# Fitting a minibinder to a phosphatase surface

How can a small protein cover greasy side chains that lie among charged ones? Burying hydrocarbon is favorable, but stripping water from a charge is costly unless a partner compensates. This is the problem posed by a largely helical site on a serine/threonine protein phosphatase from Rhodobacterales.

Target sequence: MIRRLRKPSRRPVTEQDTDLPDSAHPPMAPEEPLCIIGDIHGCADLLENLSLKIAAEVDADTRIICVGDYVDRGDASAAVLRMLMEEATQPSSRLTCLAGNHEDMLVGFLDDPQQAGPRWLRYGGLQTLASFGLRGVSETMGGADLDRARDDLRAAMGAELEAWLRGLPLHVQSGNVAIVHAAADPELPILQQDRKVLLWGHAGFSRRPRADGIWVAHGHTVVPEIRQQGGRLAVDTGAYATGRLSAAIVGPEGTVRLVST

Starting binder, 89 residues: MSRASRRSRSGLLGLFYVAAQVLRRIEEEGYEDLSDEELERRAIELFIEVLREKYGDELSDEEFERQIERMRRKVRRFGRLVVEELRSR

A model of the two together, with the target as the first chain:
Amino acid sequence: MIRRLRKPSRRPVTEQDTDLPDSAHPPMAPEEPLCIIGDIHGCADLLENLSLKIAAEVDADTRIICVGDYVDRGDASAAVLRMLMEEATQPSSRLTCLAGNHEDMLVGFLDDPQQAGPRWLRYGGLQTLASFGLRGVSETMGGADLDRARDDLRAAMGAELEAWLRGLPLHVQSGNVAIVHAAADPELPILQQDRKVLLWGHAGFSRRPRADGIWVAHGHTVVPEIRQQGGRLAVDTGAYATGRLSAAIVGPEGTVRLVST
Amino acid sequence: MSRASRRSRSGLLGLFYVAAQVLRRIEEEGYEDLSDEELERRAIELFIEVLREKYGDELSDEEFERQIERMRRKVRRFGRLVVEELRSR
């Protein structure tokens, strides 16, 4: 008879250490604090903003992992790559950068612009070329013009950046948390995953939890907010389209805190 | 191209480590009595100090100052972001 709705306002009780995956999956338990950053897509100013917010939130022993997709769509892909390479290659760095499918397409263009160029250019590669200073490139460019664009891109990148990009790992793991760009086949161990699955996805990834108790943190598929569900931690909040670049900070006891621009 | 030249191109951007050092030092100094303009200036000074400590053995003073000038907009943006972060607490 009498229903009084109270605005749920500040209900902080459930924010501490509460793990919300389904009860059949163990809580996340990395061996060190993790900070997992979603897809960046050339948004250098968002990366700088987020990095300051992360520095304010984490201790010095936190491992920072970027899940891939640093290039394309946004307008500052070259700057993003150079900032990440410089930080990641410092001797004391705690930053690991994974390859995403957009880095794979970029490398494919460097290797075979005739086969890889038309698709990559339509998927945001024009913005990456522009960020390296190349002008006059269009989605319909073909023939010798594509080969020249590839040669010019390679020259603008320089050998060090190209080598760094080609060497990016496809996955890392801490405790029961694996980090990948797109997905992992739930029927295979993390170390036996197909490259295509790690970069582009797998149909079973969102439909079945893993039986081995491993959490998979990933980007690639845009979510409106960072989401923990079914042994998956989705961190891509669509920075290029939304202006919101996000990170999940995961403690060894399974707590998750969120930081976003 | 020399090792110093490669670092000159990209090595002075402060992502995670440099940002953490600046924030730690400002908190140790105390900032509550500073105006926003004073805090911004102090953050920029500390940013440059941390970069010099990190890269001072790799660049001459003249090369370092040229790199700071090339990135002056990013340096000033960093200062504004520090003020924004610390005042939001």

Every structure and binding effect here comes from a model that predicts complexes and rates their interfaces, with nothing measured. Each variant is built on and compared with the reference, the best design so far. Mutations are always in the binder, and target residues are marked as such.

## p.Ser10Lys and p.Leu13Gln

In the binder's opening loop, Ser10 grazes target Arg82 and Leu13 rests against target Met83. What happens with lysine and glutamine in their places?

The variant is predicted to bind far better and becomes the reference. Lys10 forms a salt bridge with target Glu160, which binder Arg6 gives up, while Gln13 touches target Met83 and Glu86. Binder Arg77 gains a hydrogen bond to target Asn49. Long polar side chains may suit this charged patch, though neither mutation is tested alone.

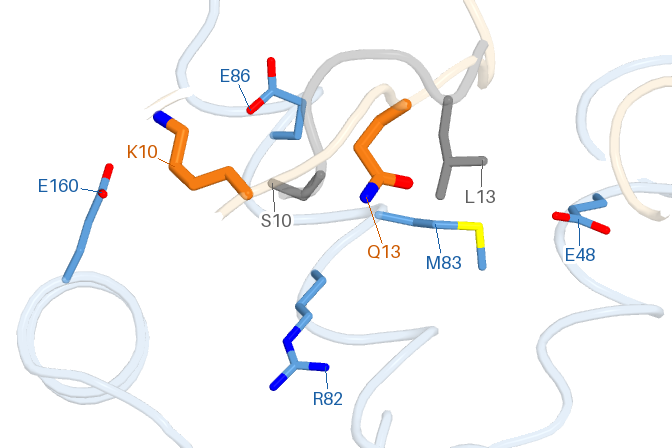
Mutations p.Ser10Lys and p.Leu13Gln near target Arg82, Met83, Glu86 and Glu160, with old side chains gray, new ones orange and target residues blue. Dashes in these pictures mark polar contacts in a single prediction; the text goes by what most predictions agree on, which may be fewer bonds.

## p.Lys10Ile, p.Gln13Arg, p.Ala20Ile and p.Arg77Tyr

Lys10 and Gln13 hold the contacts just described. Ala20 in helix 1 brushes target Ala55, and Arg77 in helix 3 engages target Asp45, Glu48 and Asn49. What if all four change?

Predicted binding is far worse, and the model finds no reliable placement. Removing two positive partners of target glutamates may contribute.

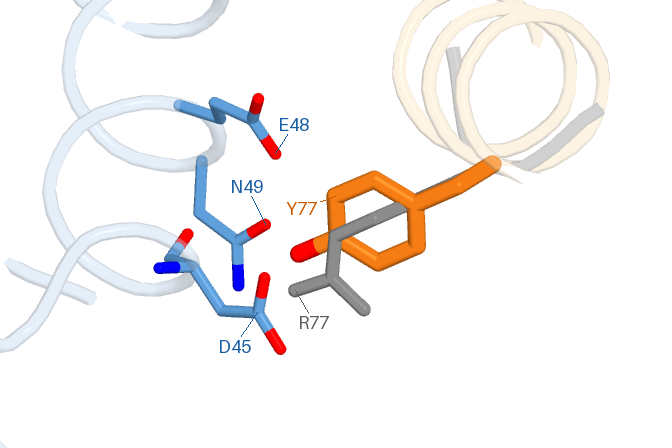
Mutation p.Arg77Tyr, overlaid on the reference pose, beside target Asp45, Glu48 and Asn49.

## p.Ala20Ile and p.Glu85Arg

Ala20 just reaches target Ala55. Glu85 in helix 3 pairs with target Lys53 but lies near target Glu57, a like charge. What comes of enlarging one and reversing the other's charge?

The pair is predicted to diminish binding greatly. Ile20 packs against target Ala55, and Arg85 makes its salt bridge to target Glu57 instead. These plausible contacts do not explain the loss.

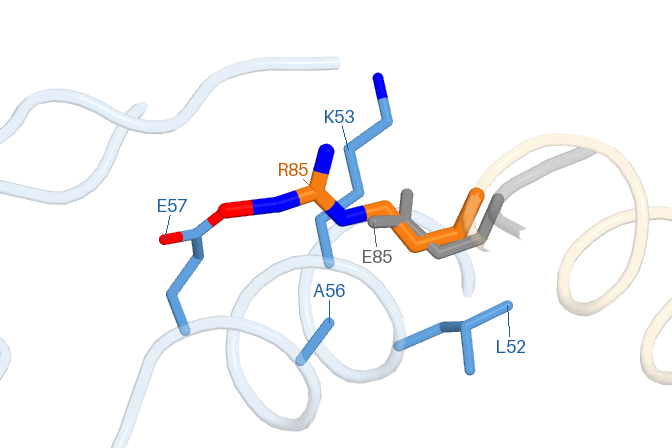
Mutation p.Glu85Arg beside target Lys53, Ala56 and Glu57.

## p.Arg7His and p.Glu85Gln

Loop residue Arg7 pairs with target Glu86, as Glu85 does with target Lys53. How much do these salt bridges matter?

The variant is predicted to bind about as well, so the reference stays. His7 makes no lasting contact, while Gln85 still lies against target Lys53 and Ala56. Both bridges seem dispensable, perhaps because water competes for the charges.

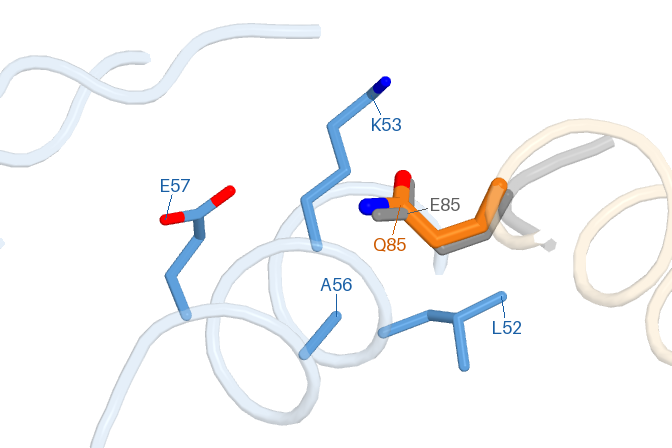
Mutation p.Glu85Gln beside target Lys53, Ala56 and Glu57.

## p.Gly14Glu, p.Phe16Leu, p.Tyr17Lys and p.Leu23Glu

Loop residue Gly14 has no regular partner. In helix 1, Phe16 nestles among target Ile37, Ile54, Ile64 and Leu95, Tyr17 makes a backbone hydrogen bond to target Glu87, and Leu23 covers target Leu52, Ala55 and Ala56. How does this stretch respond to three new charges and a smaller hydrophobic residue?

It is predicted to bind far worse, with no dependable bound arrangement. Leu16 may underfill the pocket, and Glu23 would bring charge to a nonpolar surface.

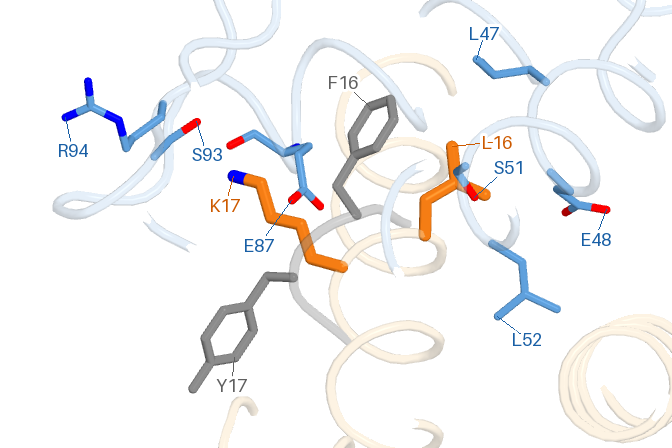
Mutations p.Phe16Leu and p.Tyr17Lys, overlaid on the reference pose, near target Ser51, Leu52 and Glu87.

## p.Lys10Arg and p.Phe16Trp

Lys10 pairs with target Glu160, and Phe16 occupies the hydrophobic pocket. What do larger side chains of similar chemistry do?

They are predicted to diminish binding sharply, leaving the binder's position uncertain. Since arginine preserves the charge, an oversized Trp16 is the likelier cause, though this is unproven.

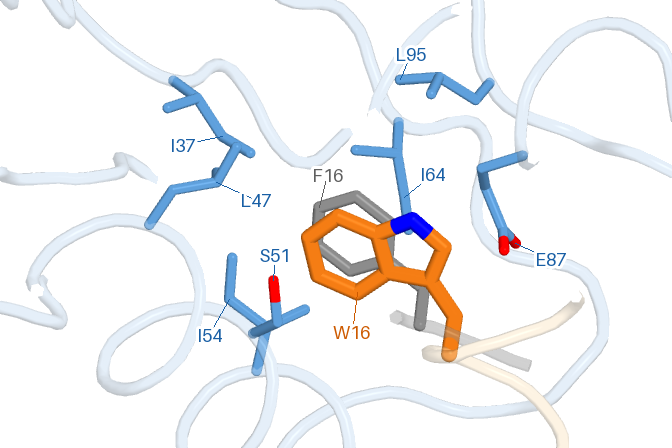
Mutation p.Phe16Trp among target Ile37, Ile54, Ile64 and Leu95.

## p.Phe78Tyr

Phe78 in helix 3 leans on target Leu52. What does adding a hydroxyl do?

This single mutation is predicted to boost binding and is carried forward. Tyr78 touches target Glu48 as well as Leu52, although binder Arg77 loses its hydrogen bond to target Asn49. A ring with a polar tip probably suits this boundary between hydrocarbon and charge.

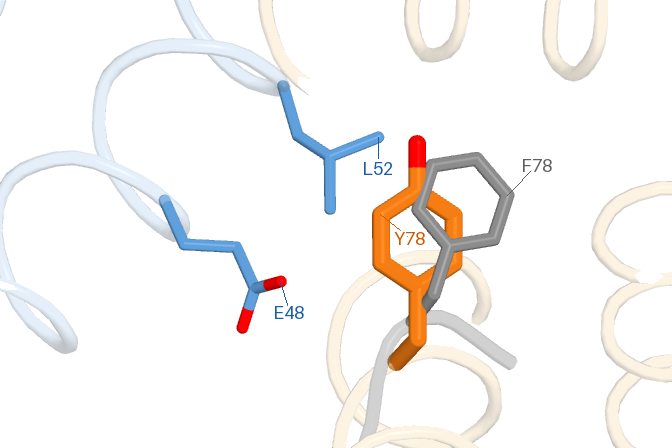
Mutation p.Phe78Tyr beside target Glu48 and Leu52.

## p.Ala19Ser and p.Leu23Val

Ala19 and Leu23 in helix 1 both meet target Leu52. What follows when one turns polar and the other shortens?

The variant is predicted to bind far worse and cannot be placed with confidence. Serine may bury an unpaired hydroxyl and valine may fall short of the surface. Both also favor helices less than the residues they replace.

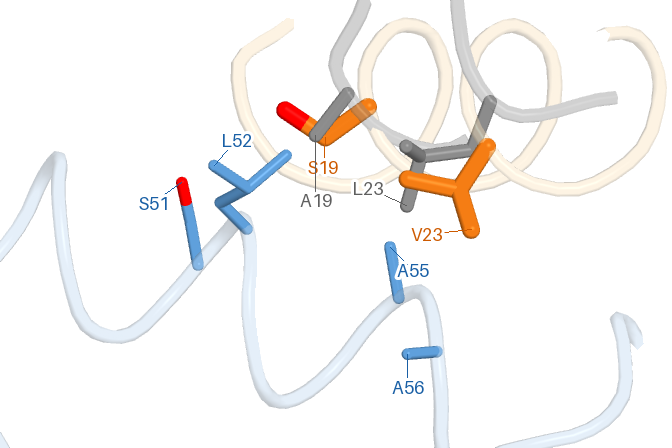
Mutations p.Ala19Ser and p.Leu23Val near target Ser51, Leu52, Ala55 and Ala56.

## p.Gln13Leu and p.Tyr17Phe

Gln13 touches target Met83 and Glu86, and Tyr17 has its backbone bond to target Glu87. What if both become less polar?

Binding is predicted to be much worse. Leu13 now makes a backbone bond to target Glu87, and Phe17 lies on target Ala55 and Val58 through Ala60. Binder Leu15, Phe16 and Ala19 each lose a contact, suggesting that helix 1 shifts into a poorer fit.

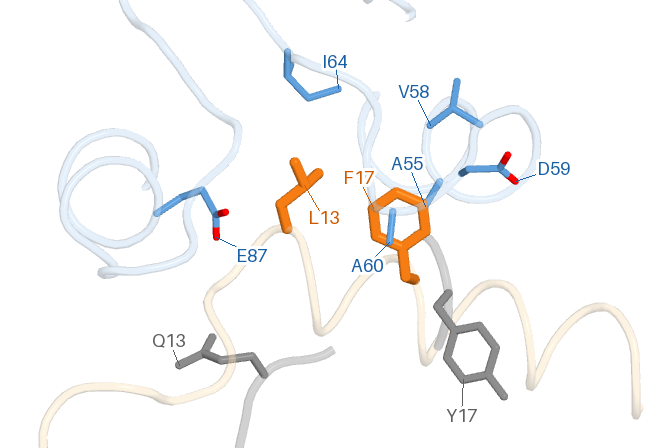
Mutations p.Gln13Leu and p.Tyr17Phe, with the reference binder overlaid on the variant's pose, near target Ala55, Val58, Ala60 and Glu87.

## p.Lys10Tyr and p.Ala20Phe

Lys10 bridges to target Glu160, while Ala20 scarcely meets target Ala55. How do aromatic rings fare here?

The variant is predicted to bind better and becomes the reference. Tyr10 lies against target Arg82, Met85, Glu160 and Leu161, hydrogen bonding to the target backbone at Met157 and Leu161. Phe20 covers target Ala55 and the loop from Val58 to Ala60, and binder Arg9 gains bonds to the target backbone. Broader packing plausibly outweighs the lost bridge, but each ring's share is unknown.

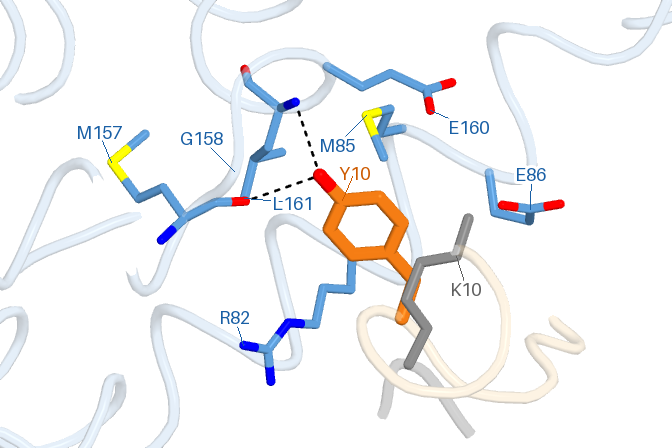
Mutation p.Lys10Tyr among target Arg82, Met85, Met157, Glu160 and Leu161.

## p.Tyr10Ser, p.Gln13Leu, p.Phe20Tyr and p.Ile48Lys

Tyr10 and Phe20 sit as just described, Gln13 meets target Arg82, Met83 and Glu86, and Ile48 in helix 2 has no consistent target partner. What does replacing all four do?

The combination is predicted to diminish binding. Ser10 only skims target Arg82, Leu13 loses target Met83, Tyr20 retains only target Ala60, and Lys48 stays unengaged. Reduced packing is a likely reason.

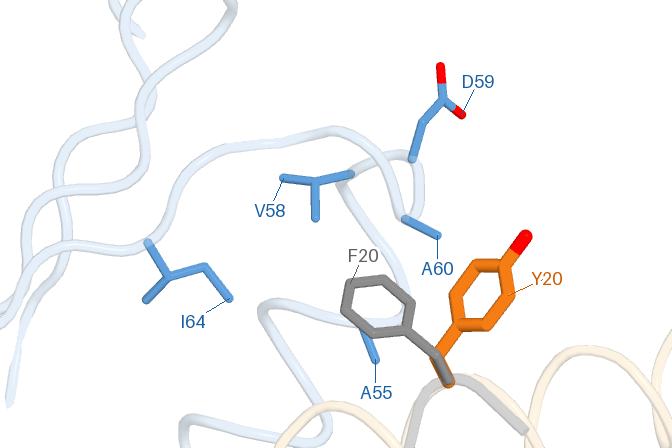
Mutation p.Phe20Tyr near target Ala55, Val58, Asp59 and Ala60.

## p.Leu23Tyr

Leu23 covers target Leu52, Ala55 and Ala56. How does tyrosine compare?

This variant is predicted to bind worse. Tyr23 keeps those neighbors and adds a hydrogen bond to the backbone of target Leu52, but binder Arg9 and Tyr10 each lose one. The bulkier ring may nudge the binder, loosening contacts elsewhere.

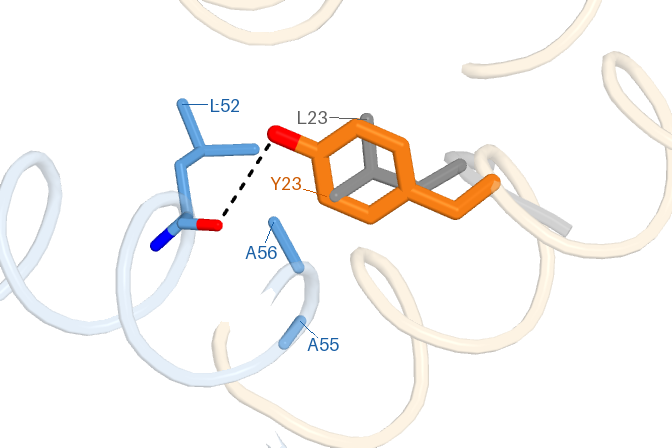
Mutation p.Leu23Tyr beside target Leu52, Ala55 and Ala56.

## p.Arg7Lys and p.Gln13Phe

Arg7 pairs with target Glu86, and Gln13 lies against target Arg82, Met83 and Glu86. What do lysine and phenylalanine bring?

They are predicted to diminish binding. Both keep the same partners, yet binder Arg9 and Tyr10 lose contacts. The opening loop may settle less well around Phe13, although the lysine could also contribute.

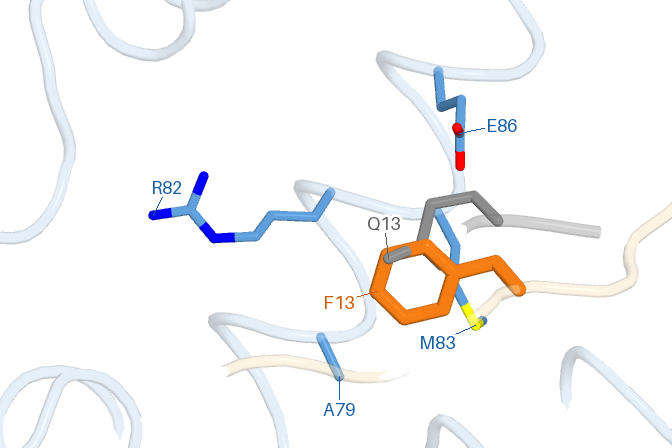
Mutation p.Gln13Phe near target Ala79, Arg82, Met83 and Glu86.

## p.Arg9Phe, p.Asp33Glu, p.Lys74Arg and p.Glu85Thr

Arg9 bonds to the target backbone at Ala155 and Ala156, while loop residue Asp33 has no stable target contact. In helix 3, Lys74 pairs with target Glu48 and Glu85 with target Lys53. What is the net effect of changing them?

The variant is predicted to bind better, and all four mutations are kept. Arg74 preserves its bridge, Thr85 makes only glancing contact, and neither Phe9 nor Glu33 holds on to the target. Binder Lys54 gains a bridge to target Glu86 and binder Ala19 reaches target Ser51, while Tyr10 loses some packing. These mixed changes leave the gain unexplained.

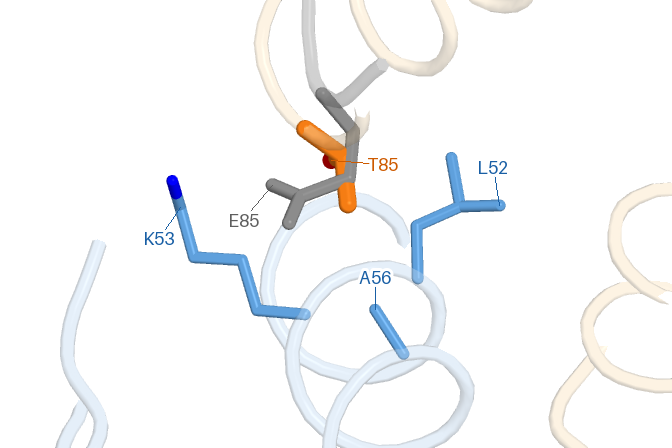
Mutation p.Glu85Thr near target Leu52, Lys53 and Ala56.

## What this target wants

That last variant is the best overall and is predicted to bind far better than the start. It carries p.Arg9Phe, p.Ser10Tyr, p.Leu13Gln, p.Ala20Phe, p.Asp33Glu, p.Lys74Arg, p.Phe78Tyr and p.Glu85Thr.

Final sequence: MSRASRRSFYGLQGLFYVAFQVLRRIEEEGYEELSDEELERRAIELFIEVLREKYGDELSDEEFERQIERMRRRVRRYGRLVVETLRSR

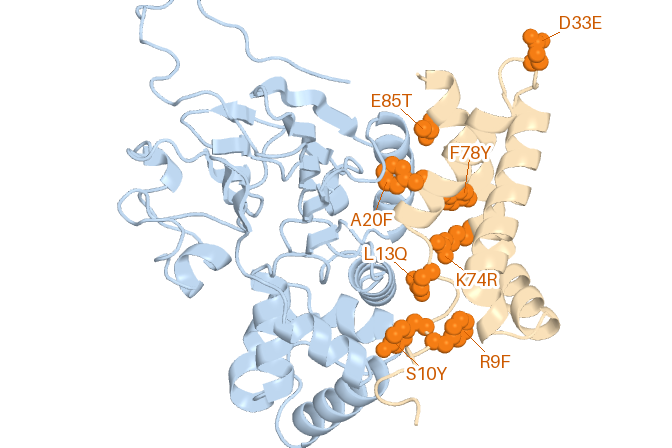
The final complex, with the target pale blue, the binder pale orange and side chains that differ from the start as orange spheres.

The predictions favor a closely fitted hydrophobic center on the binder: Leu15 against target Met83, Phe16 in the pocket, Ala19 and Leu23 over target Leu52, and Phe20 on the adjoining target loop. Around it, they favor side chains that combine packing with polarity: Tyr10 and Gln13 near target Arg82, and Tyr78 beside target Glu48, whose charge is met by binder Arg74 and Arg77. Binder position 85 appears not to need a salt bridge.

The predictions disfavor tyrosine at binder position 23. Less certainly, because the mutations came in groups, they argue against resizing Phe16, shrinking Leu23, adding polarity to the center, placing isoleucine at position 20 or making position 13 hydrophobic.